The binder covered a surface of the molybdate transport system regulatory protein from Paucidesulfovibrio made up of an exposed β-strand edge, the face of a long helix beside it, and the loops at either end.

Target sequence: MNEERTRLKMRMWLELKDEGALFGPGTMYMLQLIDELGSLNKAAAELGMSYRRAWGRLQEAETRIGRELVEHVRGRKGYRLTPFGREALEAWRRWQNEVEEFARQRARELFPEGLRPQT

Starting design, a minibinder of 74 residues: EEEEDEDFEEFFESLAAYVKPFFEKFGSDNLRNRRNLEVFIFIQFSNDEGEILFEFLLYGDGDRKVFIEFFDED

Predicted structure:
């Protein structure tokens, strides 16, 4: 096997025209951490930011989207993804993986040996 | 050299065609609320040393166009 020498990395995001980034890797990673850890406080710590800063970024994203991404867990101190937030995270990860794999496979088919991406 | 140019163009054209339904689906079904949404996809190819060989941006909205912009210099 000769010279599949490159790495492909991909990032996706949404913008509102004239307002800038709405939804992107940072927001998605925060949602993923909330889903895994059950806690915005723990997610913030993992990201190396204060709870207040993490909350502010999440609130801003929700305001721009017009939909809630997270909700309080009833009777507990914590957060979970809303149904919309979960659907958005899962759709995003799925589409990112599908587009990334297509791009990788086409590059292997079409690019010269030295530019073909690794699996 | 000419073959490489044609192969790169085929890569970008096929990728643009592949992502177009995602842009349409994303803009019409998800997160849509009568907003001017655009989807952006950034792709970067690097070598084993981490040097960026080339990178580009695809983006589009509900008009079914996909635009490609390059950031590498020659």
């Amino acid at each position: 096997m000769n010279e599949e020498r490159t790495r492909l990395k991909m990032r996706m995001w949404l913008e509102l025209k004239d307002e800038g980034a709405l939804f992107g890797p940072g927001t998605m990673y925060m949602l993923q951490l909330i889903d895994e850890l059950g806690s915005l406080n723990k997610a913030a710590a993992e990201l190396g930011m204060s709870y207040r800063r993490a909350w502010g970024r999440l609130q801003e994203a929700e305001t721009r989207i017009g939909r809630e991404l997270v909700e309080h867990v009833r009777g507990r101190k914590g957060y979970r993804l809303t149904p919309f937030g979960r659907e958005a995270l899962e759709a995003w990860r799925r589409w990112q993986n599908e587009v990334e794999e297509f791009a990788r496979q086409r590059a292997r088919e079409l690019f010269p040996e030295g530019l073909r991406p690794q699996t | 050299e000419e073959e490489e140019d044609e192969d790169f163009e085929e890569f970008f054209e096929s990728l643009a065609a592949y992502v177009k339904p995602f842009f349409e689906k994303f803009g019409s079904d998800n997160l849509r609320n009568r907003r001017n949404l655009e989807v952006f996809i950034f792709i970067q190819f690097s070598n084993d040393e981490g040097e960026i060989l080339f990178e580009f941006l695809l983006y589009g909205d509900g008009d079914r166009k996909v635009f490609i912009e390059f950031f590498d210099e020659d």

All structures and binding outcomes here were computed, and none was measured in an experiment.

At the start, the binder's first strand paired with the target backbone from R7 to E15, while its first helix followed the target from W92 to L115. Each step edited the working design, meaning the best one found up to that point. Edits always refer to binder positions.

The first step combined F22L, in the helix, with F42I, in the first strand. Binder F22 had rested against target W95 and V99, and binder F42 against target R11 and W13. With the pair swapped in, the design ended up a stronger predicted binder, and both edits were carried forward. Binder L22 kept target W95, while I42 kept target W13 and the backbone hydrogen bond to R11. Nearby, binder F23 now reached target L14. The smaller side chains may have let their neighbours settle, though neither edit could be credited alone.

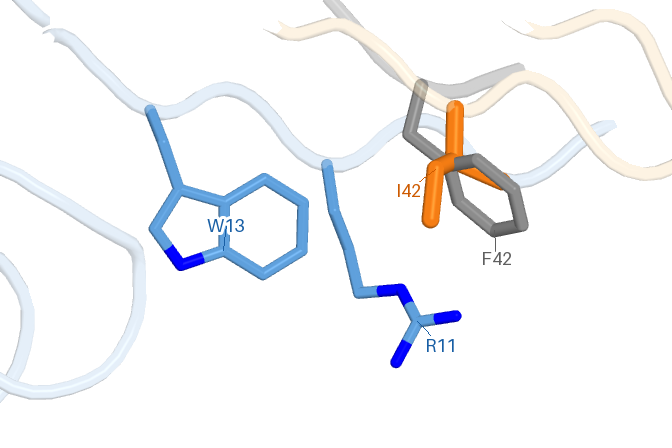
F42I beside target R11 and W13, with the old side chain in gray, the new one in orange and target residues in blue. The close-ups each come from a single predicted structure, whose polar contacts are dashed; a bond that most other predictions lack is treated as absent in the text.

Next came Y18V and F40V. Binder Y18 had touched target F102, and binder F40 had lain across target W13 and E15. What these edits produced was weaker predicted binding, and they were dropped. V18 still met target F102, but V40 lost its side-chain contact with target W13, keeping the backbone bond and the contact with E15. Uncovering that tryptophan was a plausible cost, as was the loss of bulk in the helix.

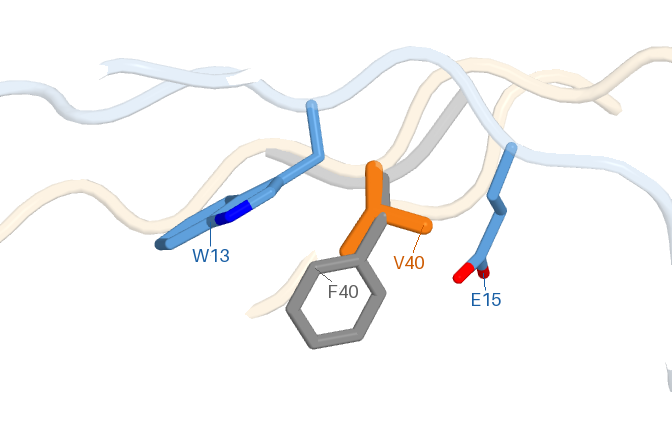
F40V with target W13 and E15.

F40R was then paired with D48Q. Binder F40 had covered target W13 and E15, while D48, in a binder loop, had formed a salt bridge with target R7 and a hydrogen bond with Q118. Predicted binding strength for this variant seemed level with the working design, which stayed as it was. R40 still lay against target W13 and added a salt bridge to E15, whereas Q48 held target R7 only through a backbone hydrogen bond. Arginine's long side chain could apparently stand in for the ring, and one salt bridge may have offset the other.

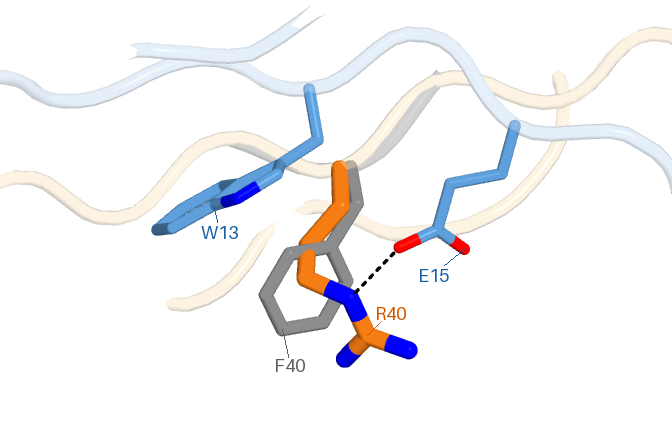
F40R with target W13 and E15.

The following step made F45S and F54L. Binder F45 had sat among target T6, L8, A107, F111 and P117, and F54, on the binder's second strand, had touched target F111 and L115. The consequence was that modelled binding worsened, so neither edit was kept. S45 touched target L115 and hydrogen-bonded to its backbone, and L54 retained only L115. Both positions had let go of target F111, which probably left this hydrophobic patch poorly covered.

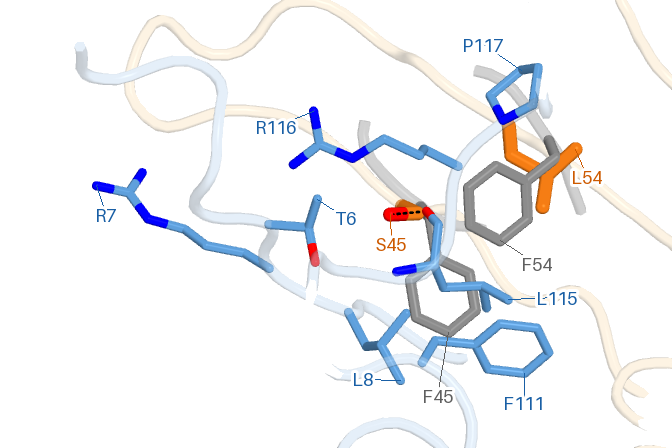
F45S and F54L among target T6, L8, F111, L115 and P117.

L37M and F45Y were tried together. Binder L37 had only grazed target E15, L16 and L22, while binder F45 had filled the pocket around target L8, A107 and F111. With these in place, the design came out a far weaker binder in the prediction and was set aside. M37 reached target L14 and L16. Y45 kept most of the pocket contacts but lost target A107, and binder D48 lost its salt bridge to target R7. A hydroxyl may have been costly in such nonpolar surroundings, although the methionine could have shared the blame.

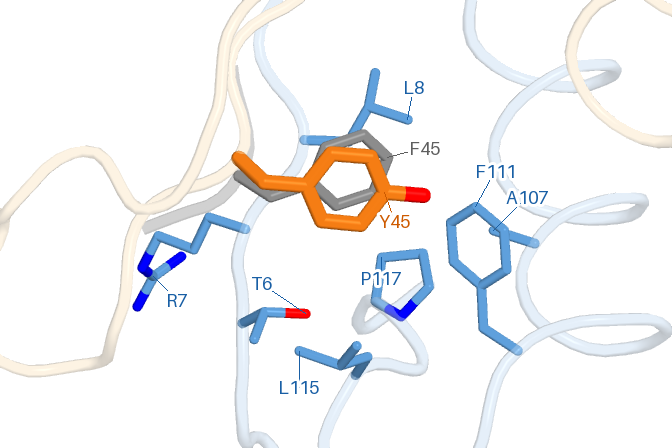
F45Y among target T6, L8, A107, F111 and P117.

Another step joined L37T to F40W, both on the first strand. Binder L37 had been at the fringe of target E15, L16 and L22, and binder F40 had been backbone-bonded to target W13. The pair produced weaker computed binding and was not retained. The binder shifted on the target: W40 bonded to the backbone of target E15 and leaned on K17, while T37 had no lasting contact. The larger ring, the smaller threonine or both may have disfavored the original strand register.

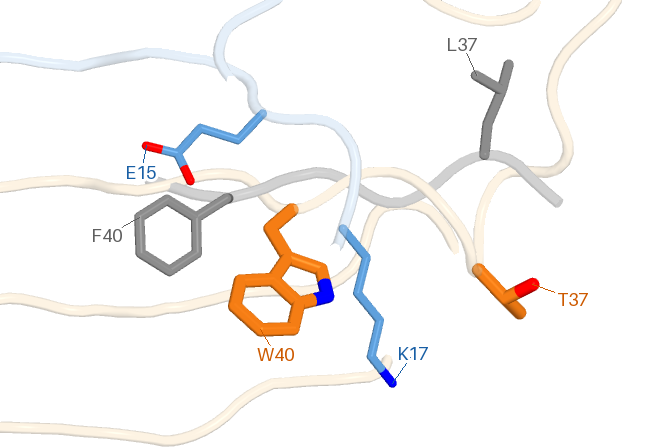
F40W and L37T near target E15 and K17, with the old binder laid onto the new pose.

I42F and F45K came next. Binder I42 had touched target W13, and binder F45 had reached from target T6 and L8 across to A107, F111 and P117. Predicted binding for the variant appeared far lower than for the working design, and it was discarded. F42 made the same contacts as isoleucine, but K45 kept only target T6 and L8. A charge at a hydrophobic pocket was the likelier cause, though undoing the earlier F42I may have contributed.

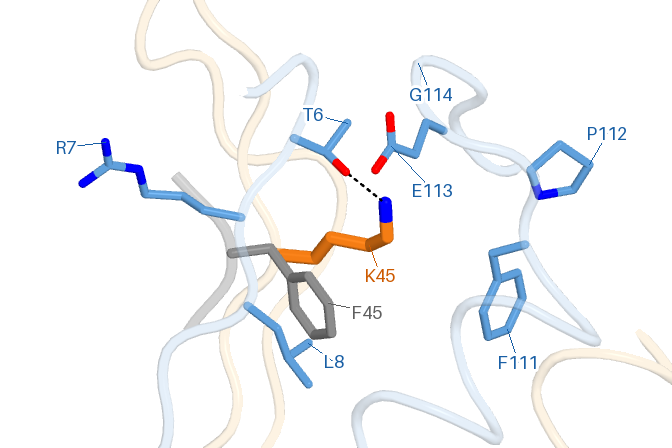
F45K with target T6, R7, L8 and F111.

D7M was then combined with F45N. Binder D7, early in the helix, had touched target L110, and binder F45 had occupied the pocket beside target F111. Here predicted binding held about steady, and the working design was unchanged. N45 hydrogen-bonded to target T6 and the backbone of L115, while M7 spread over target L110, F111 and P112. The methionine may have replaced the hydrophobic cover lost with the ring, with the asparagine's hydrogen bonds also helping.

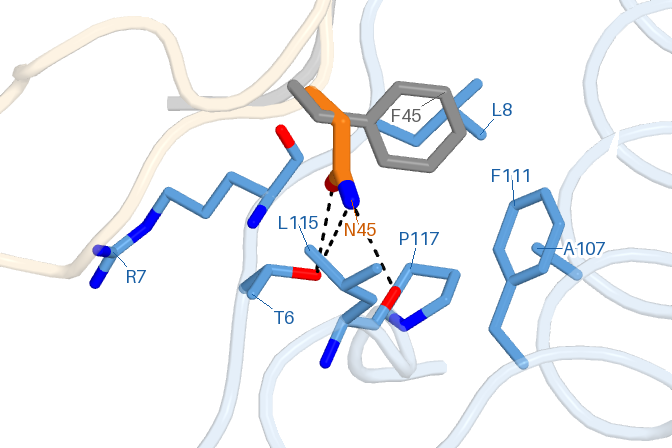
F45N among target T6, L8, A107, F111 and L115.

The next edits were N30Y and S46V. Binder N30, at the end of the helix, had only skimmed target R67, F84, A88 and A91, and binder S46 had offered just a backbone bond to target R7. Swapping them in left a stronger predicted binder, which became the working design. Y30 lay against target F84, E87, A88 and A91. V46 kept the backbone bond and added side-chain contact with target R7 and K9. Both seemed to bury more surface, and valine generally suits a strand, but their shares were not separated.

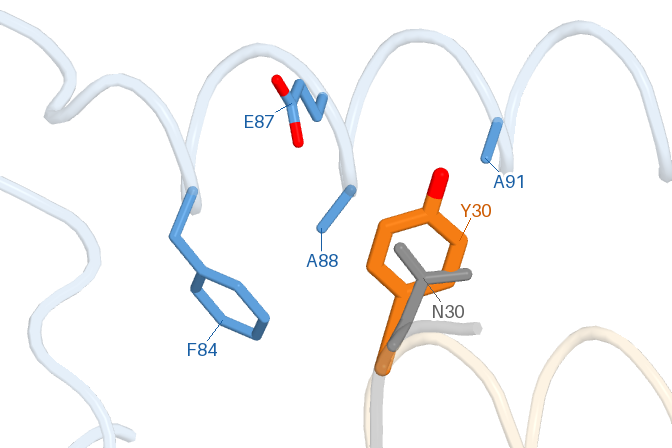
N30Y with target F84, E87, A88 and A91.

On that design, F8P was made with F45W. Binder F8 had touched target F111, P112 and L115, next to the pocket where binder F45 met target L8, A107 and P117. What resulted was weaker modelled binding, and the edits were dropped. P8 scarcely reached target F111, while W45 stayed in the pocket, exchanging target P117 for L115. Proline removed an aromatic contact and may have disturbed the helix, so the tryptophan's own effect remained unclear.

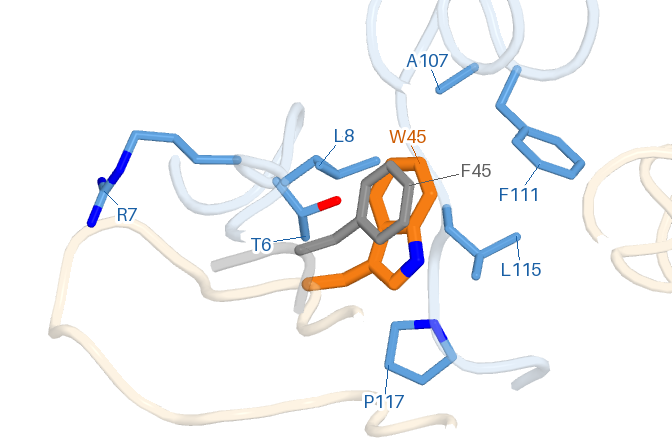
F45W among target T6, L8, A107, F111, L115 and P117.

R32F and R34K altered the loop between the binder's helix and first strand. R32 had brushed target I65 and G66, and R34 had touched target L16 while hydrogen-bonding to the backbone of target R64. Binding strength was predicted to be lower than for the working design, so both arginines stayed. F32 met target R67, and K34 kept the old contacts and added target I65. These local changes did not explain the decline, though contacts with target L14, L110 and P112 were lost elsewhere.

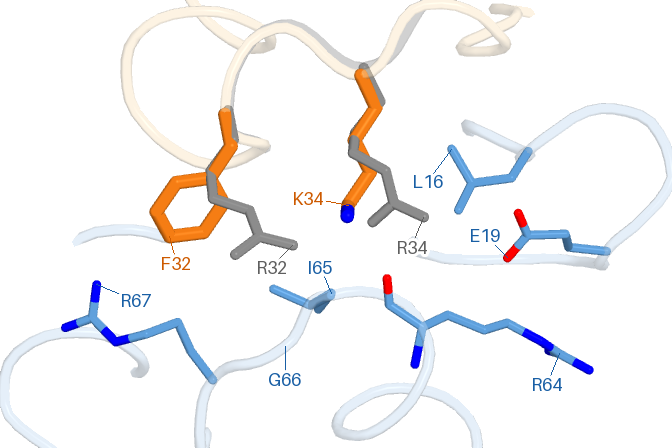
R34K and R32F near target L16, R64, I65, G66 and R67.

F23Y and F26W changed neighbouring rings on the helix. Binder F23 had touched target L14 and W95, and binder F26 had nestled among target L14, F23, A91, W92 and W95. In consequence, computed binding worsened greatly, and the pair was rejected. Both new side chains reached the same target residues as before, so their contacts gave no direct explanation. An added hydroxyl and a bulkier ring may have fitted badly in an already snug hydrophobic site.

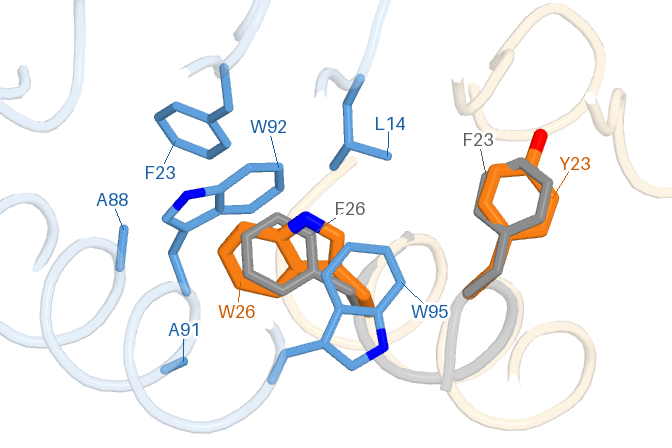
F26W and F23Y among target L14, F23, A91, W92 and W95.

F8M and R34H followed. Binder F8 had covered target F111, P112 and L115, and binder R34 had bridged target L16 and the backbone of R64. With these swapped in, the design ended up a weaker predicted binder and was not kept. M8 touched only target F111 and H34 only target L16, while binder N36 lost hydrogen bonds to target K17 and E19. Thinner packing at the helix start and a looser polar network in the loop could each have mattered.

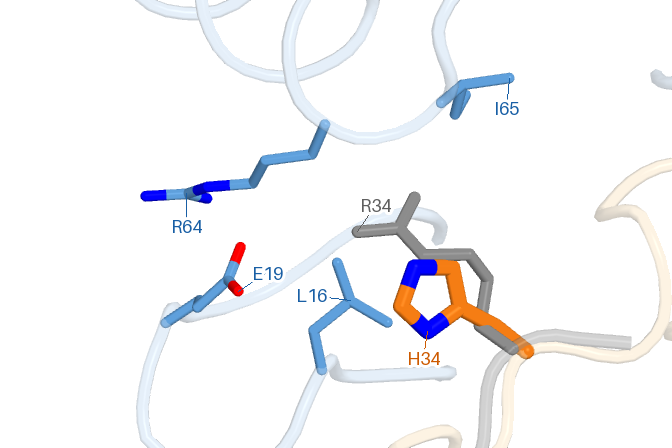
R34H near target L16, E19, R64 and I65.

Y18G was paired with V46A. Binder Y18 had rested on target E98 and F102, and binder V46 on target R7 and K9. These edits yielded weaker predicted binding, leaving the working design in place. G18 hardly reached target F102, and A46 kept only its backbone bond to target R7. Lost packing at both sites was the likely reason, perhaps compounded by glycine's tendency to destabilize a helix.

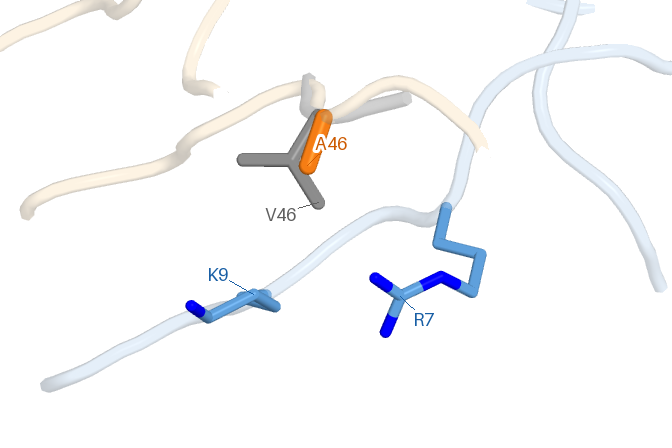
V46A with target R7 and K9.

Then came L22F and I41T. Binder L22 had touched target W95, and binder I41 had sat against target M10 and M12. Modelled binding strength seemed far lower than for the working design, and neither edit was adopted. The restored F22 reached target W95, E98 and V99, and T41 still met both methionines. A polar hydroxyl against those nonpolar side chains was a plausible penalty, although reversing F22L may also have counted.

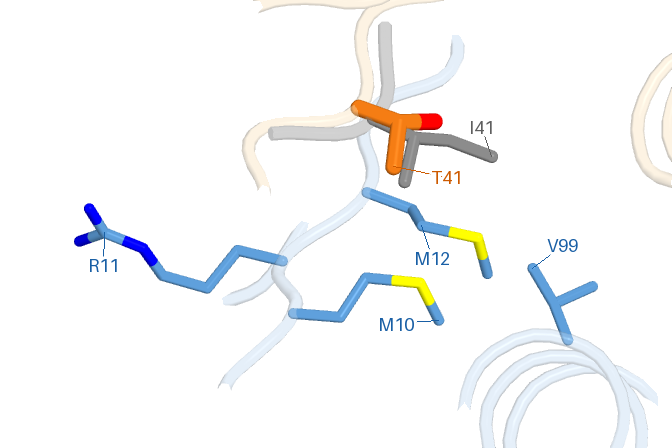
I41T with target M10, R11, M12 and V99.

F8W was tried with L37M. Binder F8 had lain against target F111, P112 and L115, and binder L37, in this working design, against target L14. The effect was that predicted binding worsened, and the edits were left out. W8 lost target P112, M37 only grazed target E15 and L16, and binder F11 lost target F111. The larger ring may have nudged the helix, while the methionine failed to replace leucine's contact.

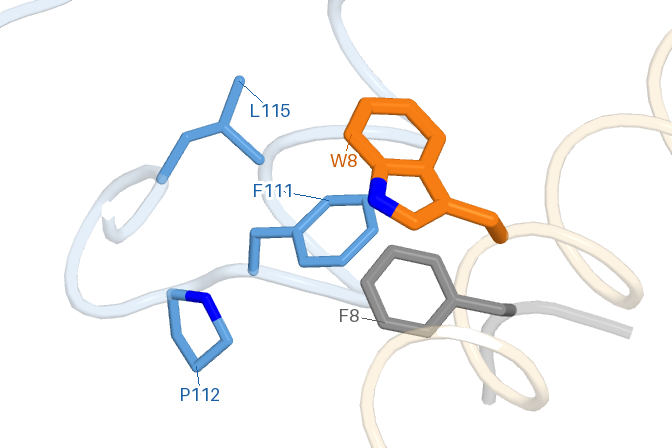
F8W with target F111, P112 and L115.

The best design overall carried F22L, N30Y, F42I and S46V. It was predicted to bind far better than the start, and its interface was modelled with confidence.

Final sequence: EEEEDEDFEEFFESLAAYVKPLFEKFGSDYLRNRRNLEVFIIIQFVNDEGEILFEFLLYGDGDRKVFIEFFDED

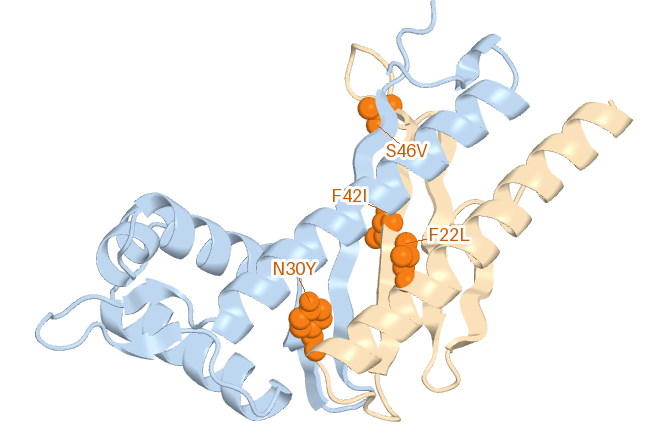
The whole final complex, with the target in pale blue, the binder in pale orange and the side chains that differ from the start as orange spheres.

The predictions favored a binder strand paired in register with target R7 to K17, alongside a helix that covered the adjacent hydrophobic surface. Because edits came in pairs, preferences at single positions remained inferences. On the binder strand, they pointed to branched nonpolar residues at 41, 42 and 46, and to phenylalanine or arginine at 40 to cover target W13. On the binder helix, they favored phenylalanine at 8, 23 and 26, leucine at 22, and tyrosine at 18 and 30, the latter extending the interface to target F84 and A88. Arginine suited binder loop position 34. The patch around target F111 appeared to need hydrophobic cover, supplied in part by binder F8, F11, F45 and F54; replacing F45 was tolerated only when asparagine there came with methionine at binder position 7.

The predictions disfavored pairs of edits that trimmed away packing, as with Y18G and V46A, or that put tryptophan in place of a well-seated phenylalanine. Above all, they argued against adding a hydroxyl or a charge at the hydrophobic binder positions 23, 41 and 45, a feature shared by the steps with the largest predicted losses.